Mutations in an antibody Fv directed at bacterial acyl carrier protein

The target is a bacterial acyl carrier protein.

Target sequence: MADDIERKVIDLIARKKKLDPASVTLDSTFERLGVDSLDAADLLFTFEDDFGIVVPDEVATSMRSVGQVVDGLRRLLSTRAEAD

Starting Fv, numbered sequentially along each chain: VH: EVQLQESGPSLVKPSQTLSLTCSVTGDSITSGPWSWIRKFPGNKLEYMGYIYRAGLTDYHPSLKSRISITRDTSKNQYYLQLNSVTTEDTATYYCARRRLSYWGQGTSVTVSS VL: DIVLTQSPATLSVTPGDSVSLSCRASQSVYDELHWYQQKSHESPRLLIKYASTLESGIPSRFSGSGSGTDFTLSINSVETEDFGMYFCQQYEQHPYTFGGGTKLEIK

All structures and binding effects described here are model predictions, not experimental findings.

The first mutant, VL Asp31Ser, removes a CDR-L1 salt bridge to target Arg15. The Fv bearing it is predicted to engage the target as tightly as the parent sequence does, and the mutation is not kept. VL Ser31 makes no lasting contact. The bridge seems dispensable, perhaps because VL Glu32 and Glu92 also pair with Arg15.

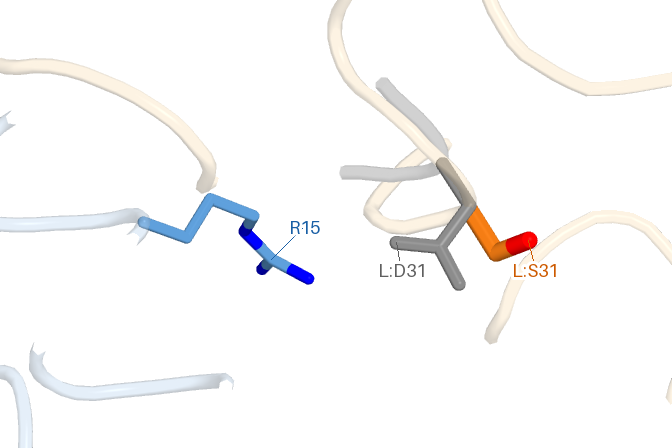
VL Asp31Ser beside target Arg15, with the old side chain gray, the new one orange and target residues blue. Dashes in these pictures mark polar contacts in a single prediction; the text follows the consensus of the predictions, so the two can differ.

VH Tyr52Phe/Leu56Lys alters CDR-H2, where Tyr52 lies against target Ala41, Leu44 and Phe45 and hydrogen-bonds to Glu48, and Leu56 touches target Leu38. This variant is the weaker predicted binder relative to the parent sequence and is dropped. It cannot be placed reliably on the target. Either the missing hydroxyl or a charge beside nonpolar Leu38 could be responsible.

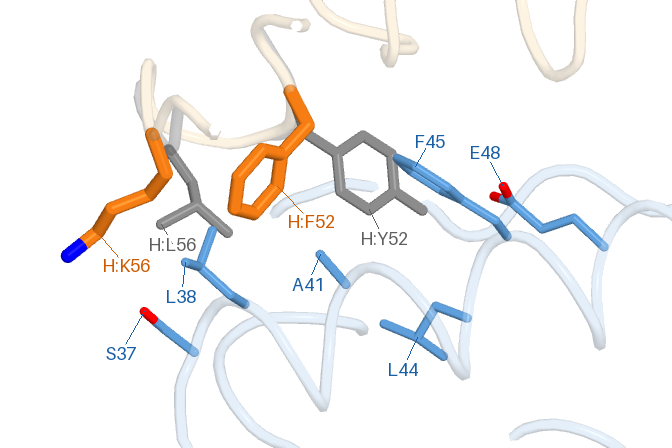
VH Tyr52Phe/Leu56Lys with target Ser37, Leu38, Ala41, Leu44, Phe45 and Glu48.

VH Asp58Leu/VL Glu92Gln replaces a CDR-H2 aspartate touching target Leu38 and a CDR-L3 glutamate salt-bridged to target Arg15 and Lys16. The mutant is likely a poorer binder than the parent sequence, which stands. Its binding geometry is uncertain. Neutral glutamine cannot form those bridges, a plausible cost, although the two mutations are not separated.

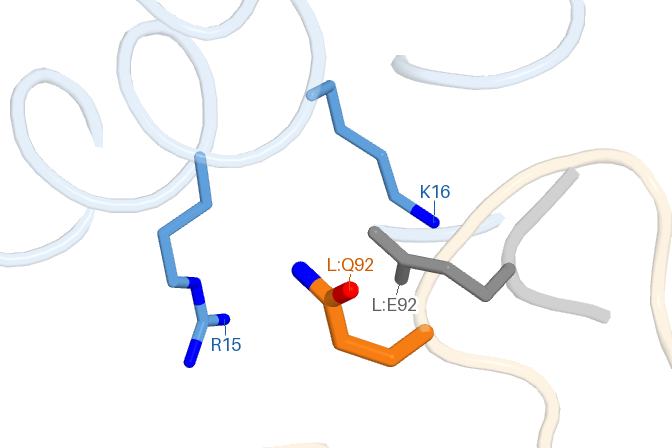
VL Glu92Gln with target Arg15 and Lys16.

VH Asp58Asn/VL Tyr50Leu changes the same aspartate and a CDR-L2 tyrosine hydrogen-bonded to target Asp49. The pair is predicted to be binding-neutral and is not retained. VH Asn58 only grazes target Leu38, VL Leu50 rests against target Asp50, and VH Arg99 leaves target Phase45's ring. Neither original side chain appears essential.

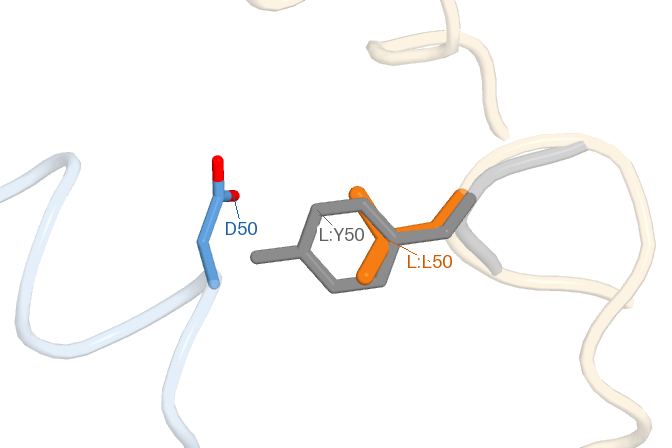
VL Tyr50Leu near target Asp50, with the old binder superimposed on the new pose.

VH Ser31Trp/VL Tyr50Lys pairs another change to that tyrosine with one in CDR-H1, where Ser31 just brushes target Glu48 and Val54. In the model, this Fv holds the target as tightly as the parent sequence, which is unchanged. VH Trp31 covers target Val54, Pro56 and Asp57, and VL Lys50 bridges to target Asp50. Loss of the hydrogen bond from VL His94 to target Asp42 may offset these additions.

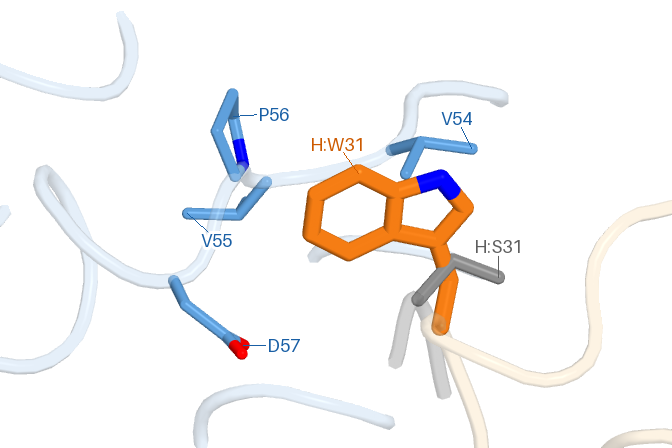
VH Ser31Trp with target Val54, Val55, Pro56 and Asp57.

VL Glu32Asp shortens a CDR-L1 side chain that pairs with target Arg15 and Lys16. The variant is computed to be neither stronger nor weaker than the parent sequence and is set aside. VL Asp32 keeps these bridges, suggesting that charge matters more than length here. Elsewhere, the VH Arg99 bridge to target Asp49 and the VL His94 bond to target Asp42 lapse without evident net cost.

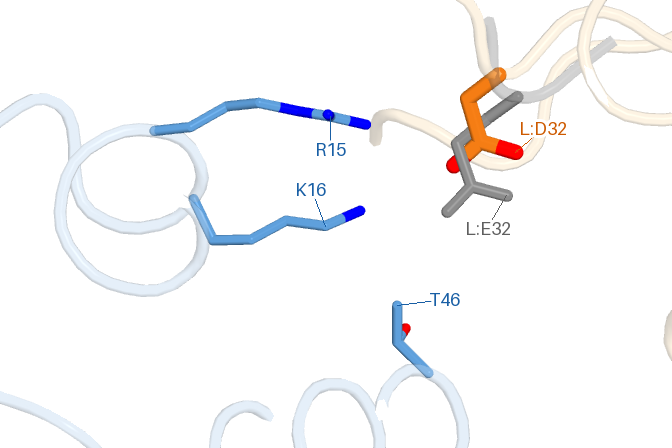
VL Glu32Asp with target Arg15, Lys16 and Thr46.

VH Thr30Gly/Ser31Leu changes CDR-H1 at Thr30, which has no stable target contact, and at the lightly engaged Ser31. The mutant is likely on par with the parent sequence and is not adopted. VH Gly30 stays clear of the target while Leu31 meets target Val54, a contact that seems to add little.

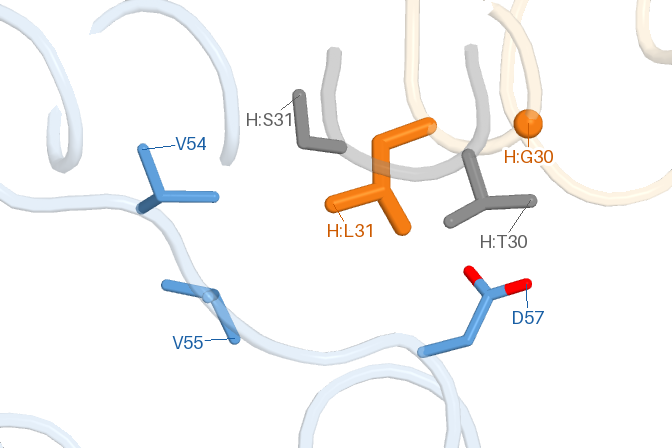
VH Thr30Gly/Ser31Leu with target Val54, Val55 and Asp57.

VH Ile29Ser puts a small polar residue at a CDR-H1 position with no persistent target contact. It is a predicted gain for binding, and the mutant becomes the parent sequence. VH Ser29 reaches target Val54, the VH Gly32 backbone bonds to target Glu48, VH Tyr50 meets target Phe45, and VL Lys49 bridges to target Asp49. Such scattered changes suggest that removing the bulky isoleucine lets the loop, and the whole Fv, settle differently.

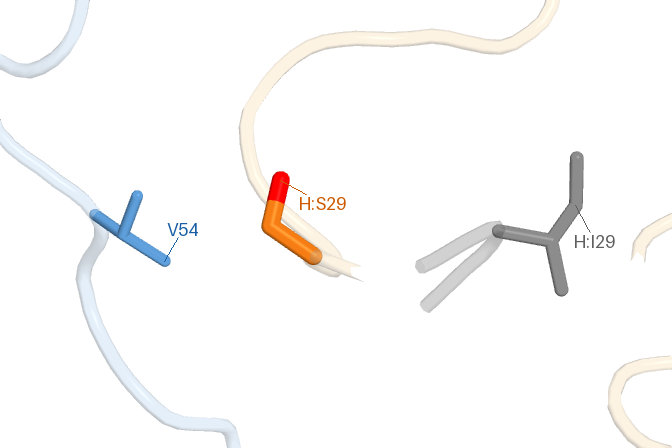
VH Ile29Ser near target Val54, with the old binder superimposed on the new pose.

VH Arg53His/VL Tyr30Asp replaces a CDR-L1 tyrosine lying against target Arg15 and a CDR-H2 arginine that bridges to target Glu48 and Asp57, bonds to the Val55 and Pro56 backbone and touches Ala60. This Fv is expected to engage the target less tightly than the parent sequence and is discarded. VL Asp30 gains a bridge to Arg15, but VH His53 only rests against Asp57, and the VH Gly32 and Arg99 hydrogen bonds to target Glu48 and Thr46 disappear. Histidine may be too short to replace arginine's contacts.

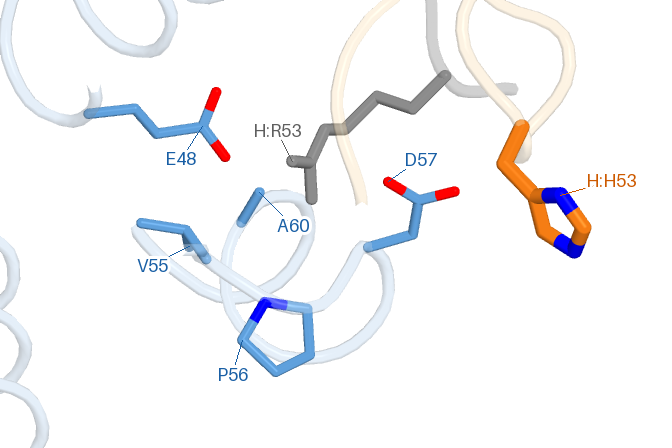
VH Arg53His with target Glu48, Val55, Pro56, Asp57 and Ala60.

VH Tyr52Trp/VL Glu32Leu enlarges the ring lying against target Ala41, Leu44 and Phe45 and removes an acid paired with target Arg15. Compared with the parent sequence, the variant is much the weaker binder in the model and is rejected. No dependable pose emerges. Tryptophan may fit poorly and loses the hydroxyl that bonds to target Glu48, while leucine offers Arg15 no countercharge.

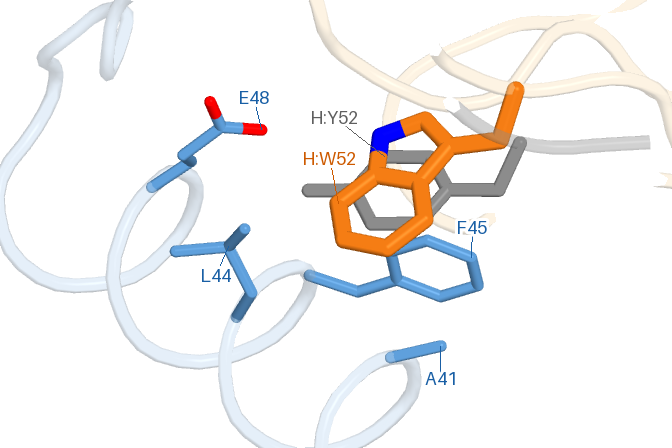
VH Tyr52Trp with target Ala41, Leu44, Phe45 and Glu48.

VH Leu56Ile/VL Tyr50Lys changes a leucine now touching target Ser37 and a tyrosine now hydrogen-bonded to target Asp49 and Asp50. The mutant is likely a better binder than the parent sequence and replaces it. VH Ile56 contacts target Ser37, Leu38 and Ala41, while VL Lys50 bridges to Asp50, though close to the like charge of target Arg15. Broader nonpolar packing may contribute, but the lysine's earlier neutral result, with another partner and parent, does not settle the credit.

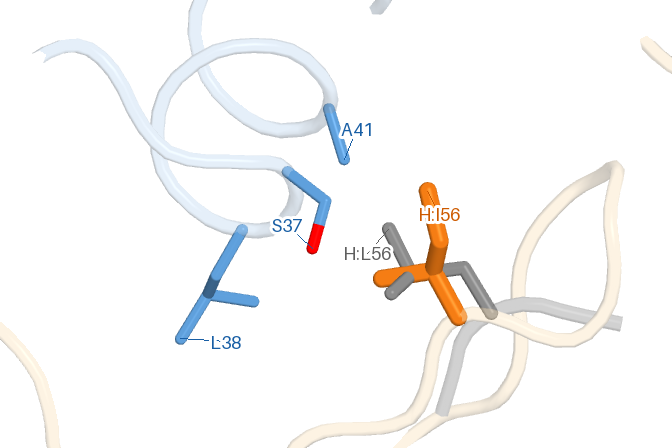
VH Leu56Ile with target Ser37, Leu38 and Ala41.

VH Arg53Tyr/Asp58Tyr replaces the arginine paired with target Glu48 and Asp57 and the aspartate beside target Leu38. The pair is a computed gain for binding and is carried forward. VH Tyr53 spreads over target Ala41, Leu44, Asp57, Ala60 and Thr61, VH Tyr58 lies against Leu38, and VL Tyr91 reaches target Phe45. The arginine's charge is therefore not required. Aromatic coverage of this largely nonpolar helical surface probably outweighs the lost bridges.

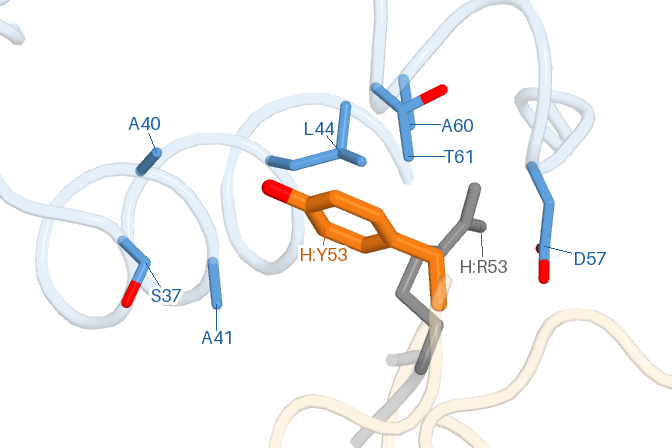
VH Arg53Tyr with target Ser37, Ala40, Ala41, Leu44, Asp57, Ala60 and Thr61.

VH Pro33Trp/Thr57Phe enlarges a CDR-H1 proline resting on target Phe45 and a CDR-H2 threonine that skims target Leu38. The Fv bearing it is predicted to bind far less tightly than the parent sequence and is abandoned. VH Trp33 contacts target Ala41 and Phe45, but VH Tyr52 loses Phe45 and VH Tyr53 loses Ala41, while VH Phe57 remains marginal. The tryptophan may crowd out its neighbors.

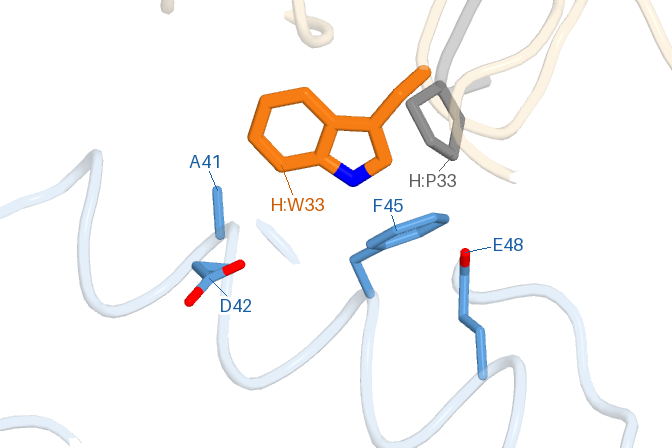
VH Pro33Trp with target Ala41, Asp42, Phe45 and Glu48.

VH Trp34Ile/Gly55Asp/VL Tyr91Phe changes CDR-H1 and CDR-H2 residues without stable target contacts, plus a CDR-L3 tyrosine that touches target Phe45 and bonds to Lys16 through its backbone. The variant is the stronger predicted binder and succeeds the parent sequence. Contacts at the mutated positions are unchanged and do not explain this. The effect may be indirect, since VH Ser31 gains a hydrogen bond to target Asp57 and VH Tyr50 now bonds to target Asp42.

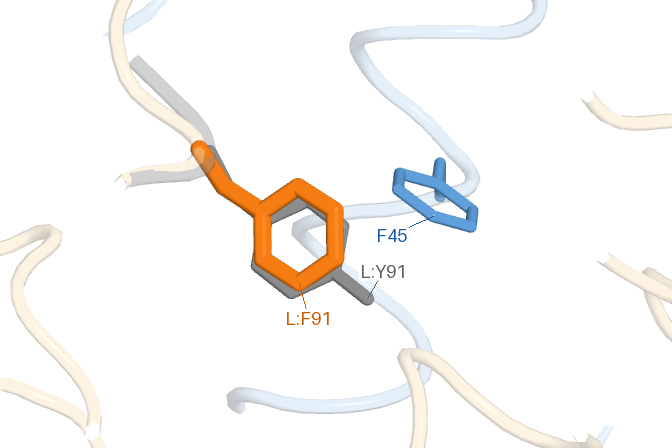
VL Tyr91Phe with target Phe45.

VH Ser31Asn/Tyr58Arg/VL Tyr96Val replaces that serine, the tyrosine against target Leu38, and a CDR-L3 tyrosine that bonds to target Asp42 and touches Phe45. The mutant is likely a poorer binder than the parent sequence and is not kept. VH Asn31 touches target Asp57 without the hydrogen bond, and VL Val96 loses contact altogether. VH Arg58 stays against Leu38 and bridges to Asp42, apparently too little to compensate.

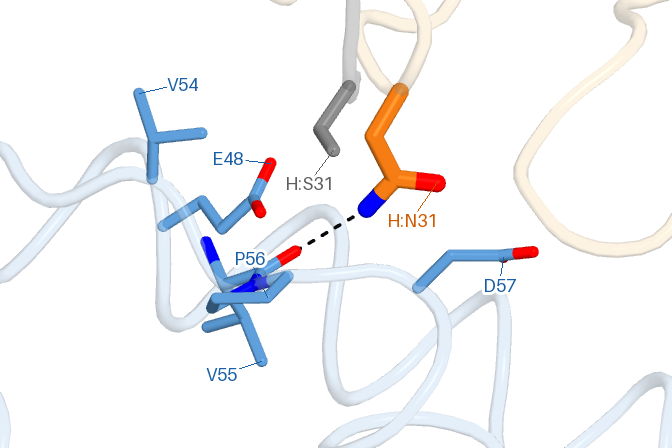
VH Ser31Asn with target Glu48, Val54, Val55, Pro56 and Asp57.

The best design carries VH Ile29Ser/Trp34Ile/Arg53Tyr/Gly55Asp/Leu56Ile/Asp58Tyr and VL Tyr50Lys/Tyr91Phe. It has a confidently modelled interface and is predicted to bind far better than the starting Fv.

Final sequence: VH: EVQLQESGPSLVKPSQTLSLTCSVTGDSSTSGPISWIRKFPGNKLEYMGYIYYADITYYHPSLKSRISITRDTSKNQYYLQLNSVTTEDTATYYCARRRLSYWGQGTSVTVSS VL: DIVLTQSPATLSVTPGDSVSLSCRASQSVYDELHWYQQKSHESPRLLIKKASTLESGIPSRFSGSGSGTDFTLSINSVETEDFGMYFCQQFEQHPYTFGGGTKLEIK

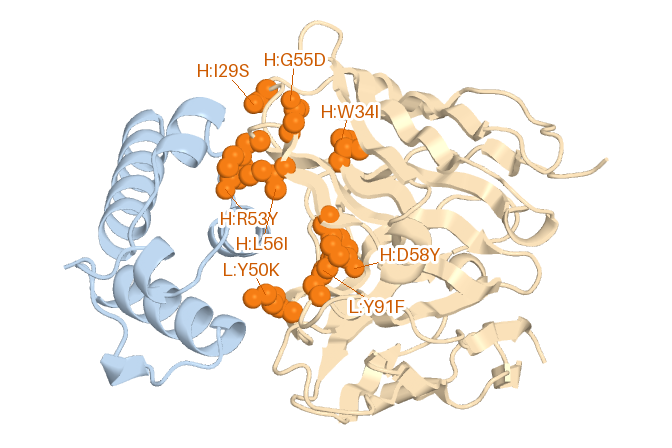
The final complex, with the target pale blue, the binder pale orange and side chains that differ from the start as orange spheres.

The predictions favor aromatic and aliphatic coverage of target Leu38, Ala41, Leu44 and Phe45, supplied by tyrosines at VH 50, 52, 53 and 58, VH Ile56, VL Phe91 and VL Tyr96. Tyrosine suits this surface because it can also hydrogen-bond to the adjoining Asp42 and Glu48. Around this center, they favor complementary charge: acids at VL 32 and 92 toward target Arg15 and Lys16, and VL Lys49, VL Lys50 and VH Arg99 toward target Asp49 and Asp50. Serine is preferred over isoleucine at VH 29, whereas extra bulk at VH 31 brings no evident benefit.

The predictions argue against tryptophan at VH 33, replacing VH Tyr52, histidine at VH 53, neutralizing VL Glu32 or Glu92, and shrinking VL Tyr96. Each of these appears only alongside other mutations, so these cautions remain inferences.